# Minibinder mutations against a DUF2971 protein

The target is a DUF2971 domain-containing protein from Flavobacteriales.

Target sequence: MYYKFRDLKNYKYILDIFLNQRLFSSSFINLNDNFEGQFFSNNFGESKRVRLNPNKEKHISICSFSENYKSHLMWSHYANGHRGIAIGFEIDKSEYKIDKVEYNGLGSFENLPLKVDELKSVFLNKLNEWKYEEEYRIITEKQDYIKIKIKKVIFGAETKNHDKEIISKLIELVDNRIIIETYKG

Starting binder sequence: LSEYRLKSGLNLSPETGRAGARAVLAEMARRNGFTDPRDFLRAMTFAQLLQWLDELEAFLREIQAALRQ

The two are predicted to dock like this:
């Protein structure tokens, strides 16, 4: 089972996920990490840090999630300090290629321009400091939606009762088979 | 949390629930001057969210009552 962390600062995004049973694959230029789209080029034995040209490659889009919902850092970073939720879901692996992120530093490539497989690999290599995320990605050729089957919603330890009531009401009305839990950790 | 499910008393399929949710969203969008419900969803205030949930619950209860008759 995969998990996506969400804050509850803007309910329209929560509504879209539950109503349409989907996650968004967003252009890499919209990601908050400045290292996204960066890599090393090993041209003539000299390694240089390079960034993909947004004007040329902005179509490359990413949907990120994890198998781990028990990380206090992920709750803090992605669920508004434990006040949000983790959405547990399944994905049809015959429909989508799911890649695991490696945490051995930015990707390193011999030549420019990068080939298609090398372009995707840029987004599958992160600094070791992000290893706690245990991240998986679906990389798409454009901004698009990823079909999911929502199985579970996990409230954070600090999710307000008002938010729990709203989310529980939404789930009851849209899909009452979804399991509701609270993370105690 | 399961408390809400018992309180609602609804026993409709998820497909019916989602179809109802879209229908109520489209009607609210229309009433608020949006031709496209997606534009309304992007502009939706928190008060409109709560109103949508209330209208959706009422709509689904009417459907279930009609099916039991």
């Amino acid at each position: 089972m995969y998990y996506k962390f969400r804050d509850l600062k803007n309910y329209k995004y929560i509504l879209d996920i539950f109503l349409n049973q989907r996650l968004f694959s967003s252009s890499f230029i919209n990601l908050n990490d400045n290292f996204e789209g960066q890599f090393f080029s090993n041209n003539f034995g000299e390694s240089k840090r390079v960034r993909l040209n947004p004007n040329k490659e902005k179509h490359i889009s990413i949907c990120s999630f994890s198998e781990n919902y028990k990380s206090h850092l992920m709750w803090s970073h992605y669920a508004n300090g434990h006040r949000g939720i983790a959405i547990g879901f399944e994905i049809d692996k015959s429909e989508y290629k799911i890649d695991k992120v490696e945490y051995n530093g930015l990707g390193s490539f011999e030549n420019l321009p990068l080939k298609v497989d090398e372009l995707k690999s840029v987004f599958l290599n992160k600094l070791n400091e992000w290893k706690y995320e245990e991240e998986y990605r679906i990389i798409t050729e454009k901004q698009d939606y990823i079909k999911i089957k929502i199985k579970k919603v996990i409230f954070g330890a600090e999710t307000k009762n008002h938010d729990k009531e709203i989310i529980s009401k939404l789930i009851e009305l849209v899909d009452n088979r979804i399991i509701i839990e609270t993370y105690k950790g | 949390l399961s408390e809400y499910r018992l309180k609602s008393g609804l026993n409709l399929s998820p497909e019916t629930g989602r179809a109802g949710a879209r229908a109520v969203l489209a009607e609210m969008a229309r009433r608020n001057g949006f031709t496209d419900p997606r534009d309304f969803l992007r502009a939706m205030t928190f008060a409109q969210l709560l109103q949508w949930l209330d209208e959706l619950e009422a709509f689904l209860r009417e459907i279930q009552a009609a099916l039991r008759q």

All structures and mutation effects here come from computational predictions, not measurements.

## Leu53→Thr

Problem: Leu53, in the binder's third helix, rests against target Lys169 and Leu170. Is Leu53→Thr predicted to favour binding?

Solution: No, it is strongly unfavourable, and the candidate cannot be placed reliably on the target. Smaller, polar threonine probably fills leucine's hydrophobic site poorly. The starting design remains the template, the best design so far and the basis of the next candidate.

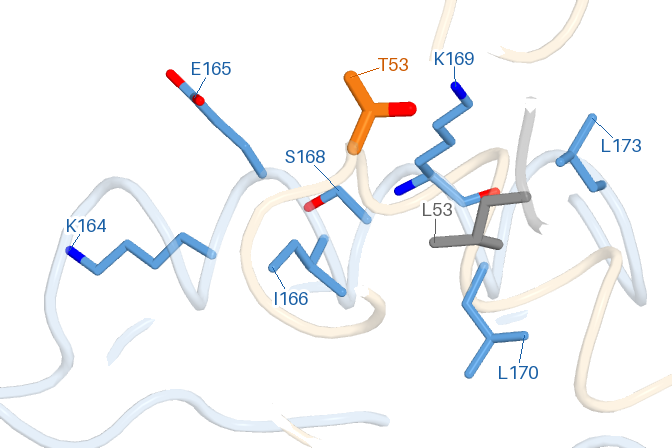
Leu53→Thr laid onto the template's pose near target Lys169 and Leu170, with the old side chain gray, the new one orange and target residues blue. Dashes in these pictures mark polar contacts in a single prediction; some don't hold up in repeat predictions, and the text doesn't count them.

## Leu41→Ile

Problem: Leu41, in the binder's second helix, touches target Lys12 and Leu15. Classify Leu41→Ile as likely affinity-enhancing, affinity-reducing or neutral.

Solution: Neutral in the prediction, so the template stays. Isoleucine keeps the contact with Lys12 but loses Leu15, suggesting some latitude in hydrophobic shape here.

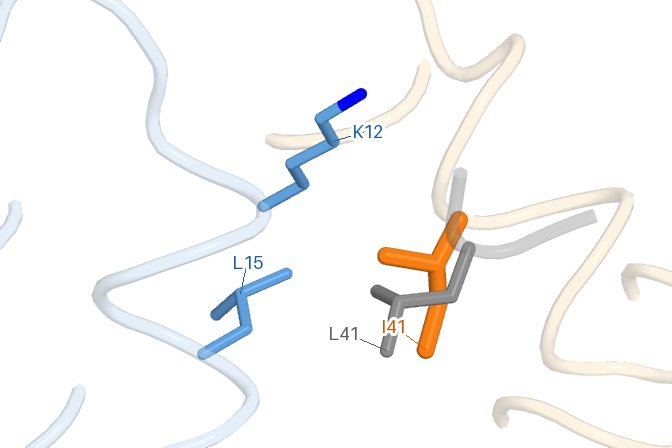
Leu41→Ile beside target Lys12 and Leu15.

## Asp54→Lys

Problem: Asp54, in the binder's third helix, forms a salt bridge with target Lys169. Does Asp54→Lys improve predicted binding?

Solution: No, it stays about the same, and Asp54 is retained. Lysine finds no steady partner, and binder Arg5 loses its salt bridge to target Glu172. Some packing also goes, while binder Ser2 and Tyr4 gain contacts with target Thr182 and Ile180, respectively, which may compensate.

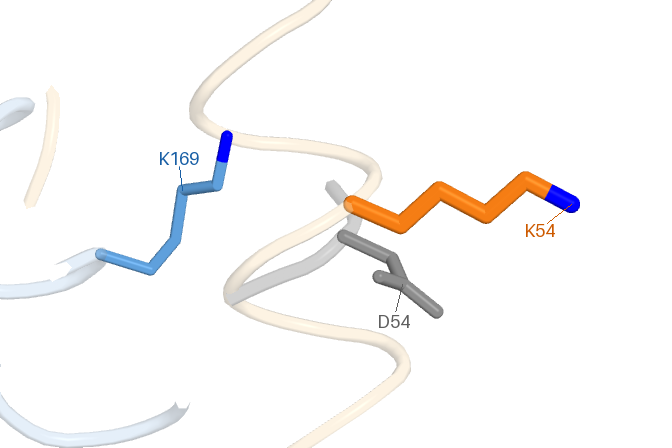
Asp54→Lys beside target Lys169.

## Arg18→Tyr

Problem: Arg18, in the binder's first helix, lies against target Leu19, Gln21 and Val174 and forms a salt bridge with Asp175. Would you expect Arg18→Tyr to loosen the binder's hold?

Solution: No, the modelled hold is essentially unchanged. Tyrosine touches Gln21, Val174 and Asp175, and its hydrogen bonds to Gln21 and Asp175 plausibly stand in for the salt bridge. The template keeps arginine.

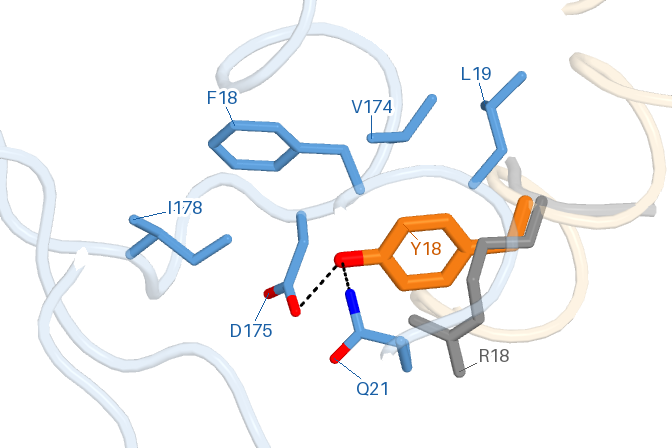
Arg18→Tyr among target Leu19, Gln21, Val174 and Asp175.

## Leu6→Tyr

Problem: Leu6, in the binder's opening loop, makes no lasting target contact. Is Leu6→Tyr a favourable mutation for predicted binding?

Solution: Yes, favourable. Tyrosine lies against target Ser168, Lys169 and Glu172, so its larger ring probably anchors the loop to this helix. That appears to outweigh contacts lost between binder Leu41 and target Lys12, and binder Leu49 and target Leu15. This candidate becomes the template.

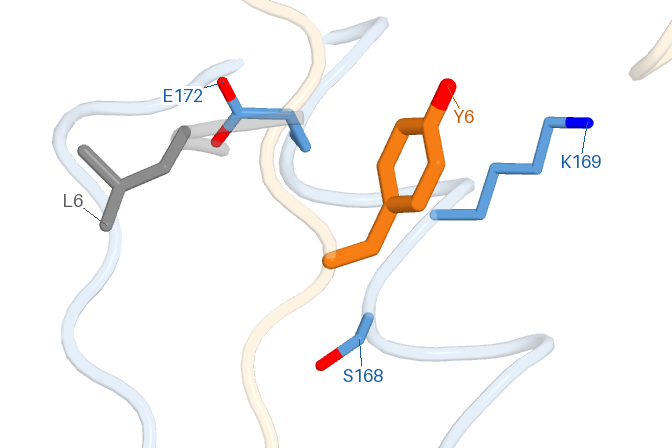
Leu6→Tyr near target Ser168, Lys169 and Glu172, with the old binder laid onto the new pose.

## Glu57→Ile

Problem: Glu57, in the binder's third helix, contacts target Lys169 and Leu173 and pairs with the lysine's charge. Is Glu57→Ile expected to be affinity-enhancing, affinity-reducing or neutral?

Solution: Sharply affinity-reducing in the prediction, with no dependable bound arrangement. Isoleucine cannot form the salt bridge, and its branching near the backbone may also fit poorly here. The template is unchanged.

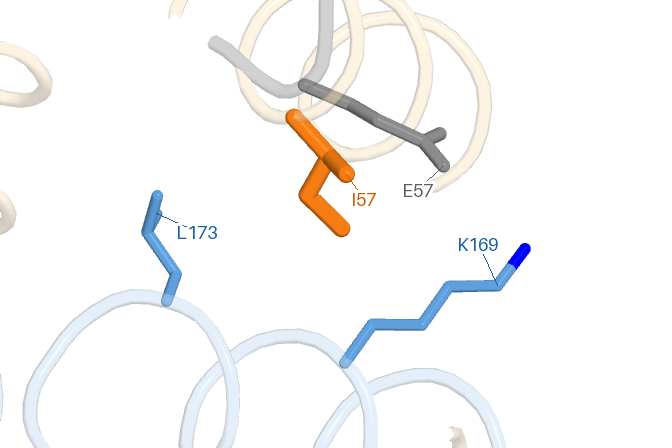
Glu57→Ile with target Lys169 and Leu173.

## Ser2→Asn

Problem: Ser2, in the binder's opening loop, has no steady partner on the target. Does Ser2→Asn raise predicted binding?

Solution: No, it stays much the same, probably because asparagine finds no partner either. Elsewhere, binder Leu49 regains contact with target Leu15. The mutation is not carried forward.

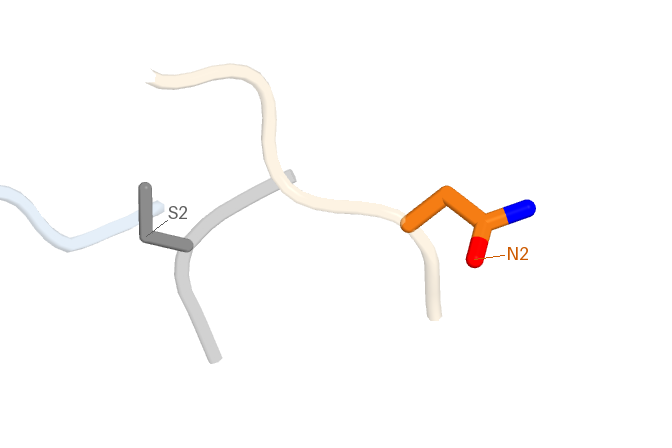
Ser2→Asn, with the old binder laid onto the new pose and no target residue close enough to draw.

## Glu57→Gly

Problem: Binder Glu57 still bridges to target Lys169 and leans on both it and Leu173. Would you expect Glu57→Gly to loosen the hold?

Solution: Yes, the predicted hold loosens, and Glu57 stays. Glycine only grazes Leu173. Both replacements here remove the charge and both fare worse, suggesting that the salt bridge and its accompanying packing matter. The contacts do not explain why isoleucine costs more.

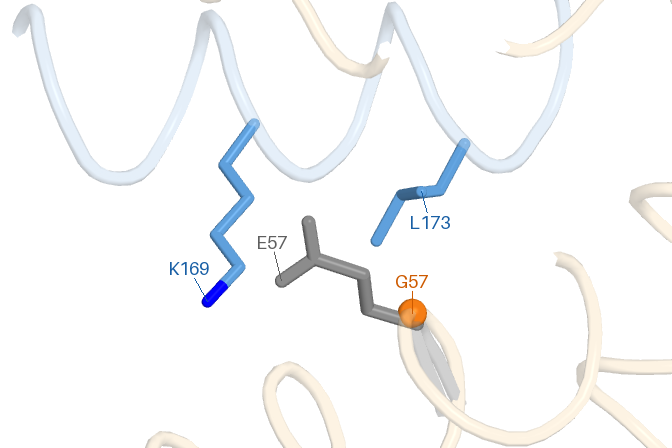
Glu57→Gly beside target Lys169 and Leu173.

## Leu1→Ser

Problem: Leu1, at the binder's tip, just brushes target Thr182. Is Leu1→Ser predicted to be favourable for binding?

Solution: It is neutral, neither favourable nor harmful. Serine skims target Lys184, while binder Glu3 gains contacts with target Ile180, Glu181 and Thr182. This end of the chain may rearrange at little cost or benefit. The template stands.

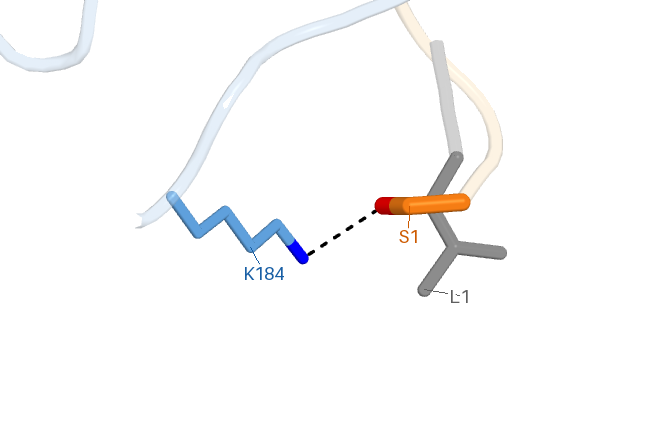
Leu1→Ser near target Lys184.

## Leu49→Phe

Problem: Leu49, in the binder's third helix, touches only target Tyr11 in the template. Classify the expected effect of Leu49→Phe: affinity-enhancing, affinity-reducing or neutral.

Solution: Affinity-enhancing, as modelled. Phenylalanine reaches target Tyr11, Leu15 and Ile166, although binder Phe46 loses touch with target His162. The broader ring probably fills a hydrophobic patch that leucine only partly covers. Phe49 joins Tyr6 in the template.

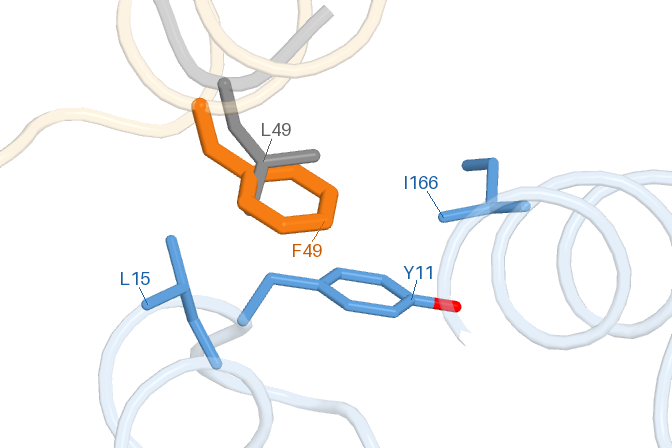
Leu49→Phe among target Tyr11, Leu15 and Ile166.

## Leu1→His

Problem: In this template, binder Leu1 rests on target Thr182. Does Leu1→His strengthen predicted binding?

Solution: No, it remains about level. Histidine makes no persistent contact, which suggests that leucine's contact with Thr182 is worth little. The template keeps Leu1.

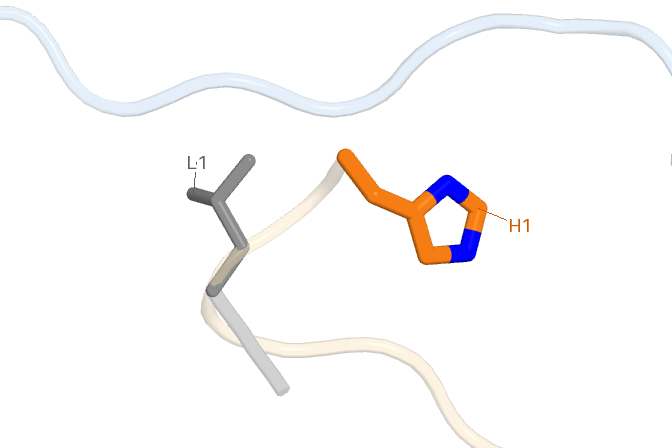
Leu1→His, with the old binder overlaid on the new pose and no target residue near enough to show.

## Phe49→Ser

Problem: Binder Phe49 spans target Tyr11, Leu15 and Ile166. Would you expect Phe49→Ser to loosen the binder's hold?

Solution: Yes, the computed hold loosens greatly. Serine scarcely reaches Tyr11 and Leu15, and renewed contact between binder Phe46 and target His162 does not rescue it. Phenylalanine beats both leucine and serine, consistent with a need for hydrophobic bulk. Phe49 stays.

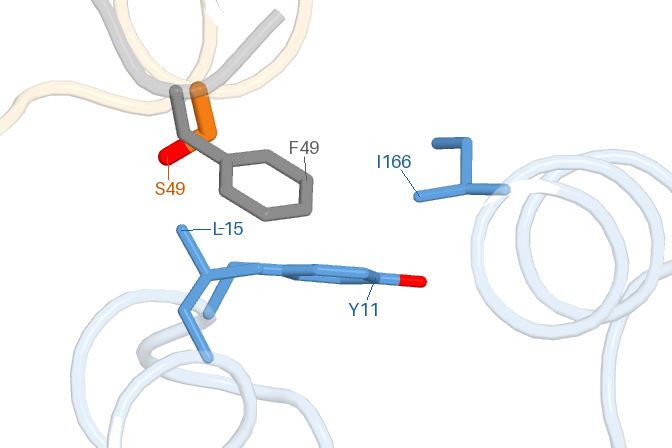
Phe49→Ser among target Tyr11, Leu15 and Ile166.

## Gly17→Arg

Problem: Gly17, in the binder's first helix, makes only glancing contact with target Leu173 and Val174. Is Gly17→Arg predicted to favour binding?

Solution: Yes, it is favourable. Arginine forms a salt bridge with target Glu172, hydrogen-bonds to that residue's backbone and lies along Leu173, Val174 and Asn176. Binder Glu3 and Tyr6 also gain contacts, while Arg18 loses target Gln21. The long side chain likely fills empty space while bringing a complementary charge. Arg17 enters the template.

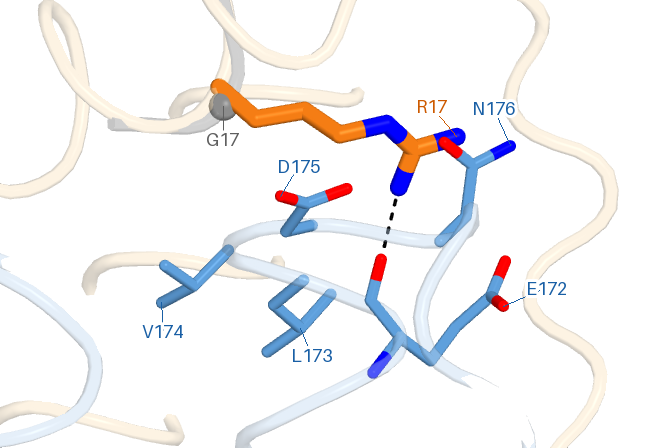
Gly17→Arg beside target Glu172, Leu173, Val174 and Asn176.

## Leu53→Phe

Problem: Binder Leu53 sits against target Lys169 and Leu170. Classify Leu53→Phe by predicted affinity: enhancing, reducing or neutral.

Solution: Reducing, so Leu53 is retained. The ring adds contacts with target Ile166 and Leu173, and binder Glu15 gains a salt bridge to target Arg177. However, binder Arg18, Leu50 and Asp54 lose their respective links to target Leu19, Ile166 and Lys169. Phenylalanine may crowd a site that threonine underfills.

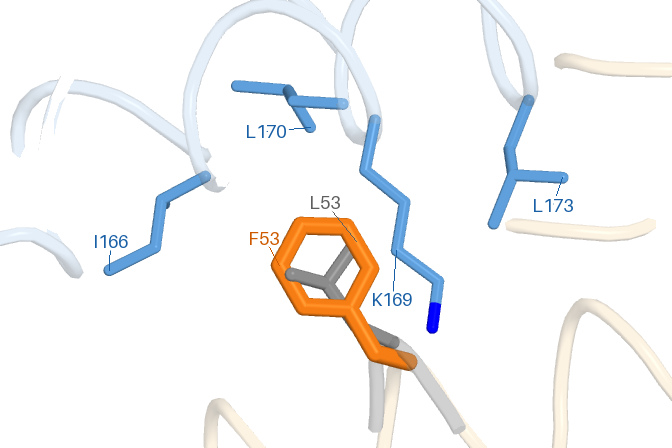
Leu53→Phe among target Ile166, Lys169, Leu170 and Leu173.

## Leu1→Asp

Problem: Binder Leu1 now lightly brushes target Lys184. Does Leu1→Asp improve modelled binding?

Solution: No, it stays about the same, and the template is kept. Aspartate grazes target Ile180 and Glu181, while binder Glu3 and Leu53 each lose some packing. With serine and histidine also neutral, position 1 seems to contribute little.

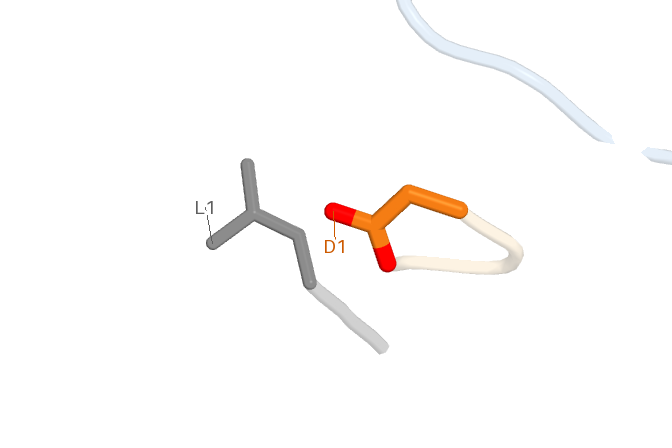
Leu1→Asp, with the old binder laid onto the new pose and no target residue within drawing range.

## Leu6→Tyr/Gly17→Arg/Leu49→Phe

The best design overall carries Leu6→Tyr/Gly17→Arg/Leu49→Phe. Its predicted binding is far better than the starting design's, and its interface is modelled with confidence.

Final binder sequence: LSEYRYKSGLNLSPETRRAGARAVLAEMARRNGFTDPRDFLRAMTFAQFLQWLDELEAFLREIQAALRQ

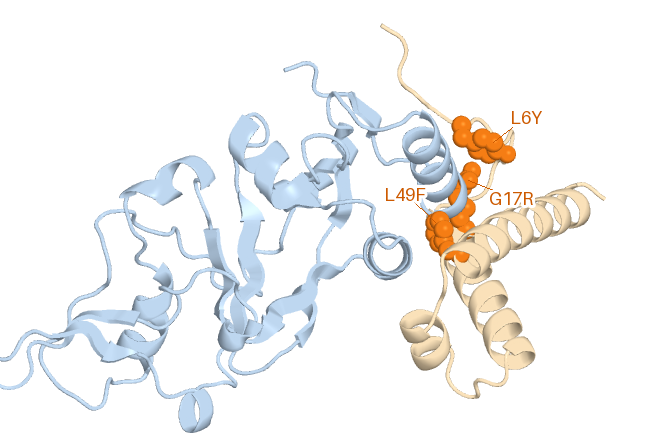
The final complex, with the target pale blue, the binder pale orange and the side chains of Leu6→Tyr/Gly17→Arg/Leu49→Phe as orange spheres.

The predictions favour a hydrophobic binder helix covering target Tyr11, Leu15, Ile166, Leu170 and Leu173. Binder Phe46, Phe49, Leu50, Trp52, Leu53, Leu56 and Leu60 form this face, though only positions 49 and 53 are varied. Of the residues tried, a large aromatic does best at 49 and medium-sized leucine at 53, so extra bulk appears useful only where there is room.

Around this core, the predictions favour binder Tyr6 lying along the target helix, Arg17 pairing with target Glu172, and Glu57 pairing with target Lys169. Binder position 18 accepts arginine or tyrosine, each making a polar contact with target Asp175, and the mutations tried at binder positions 1, 2, 41 and 54 make little difference. The predictions argue against shrinking binder position 49 or 53 to a small polar residue, enlarging 53 to phenylalanine, or giving up the glutamate at 57.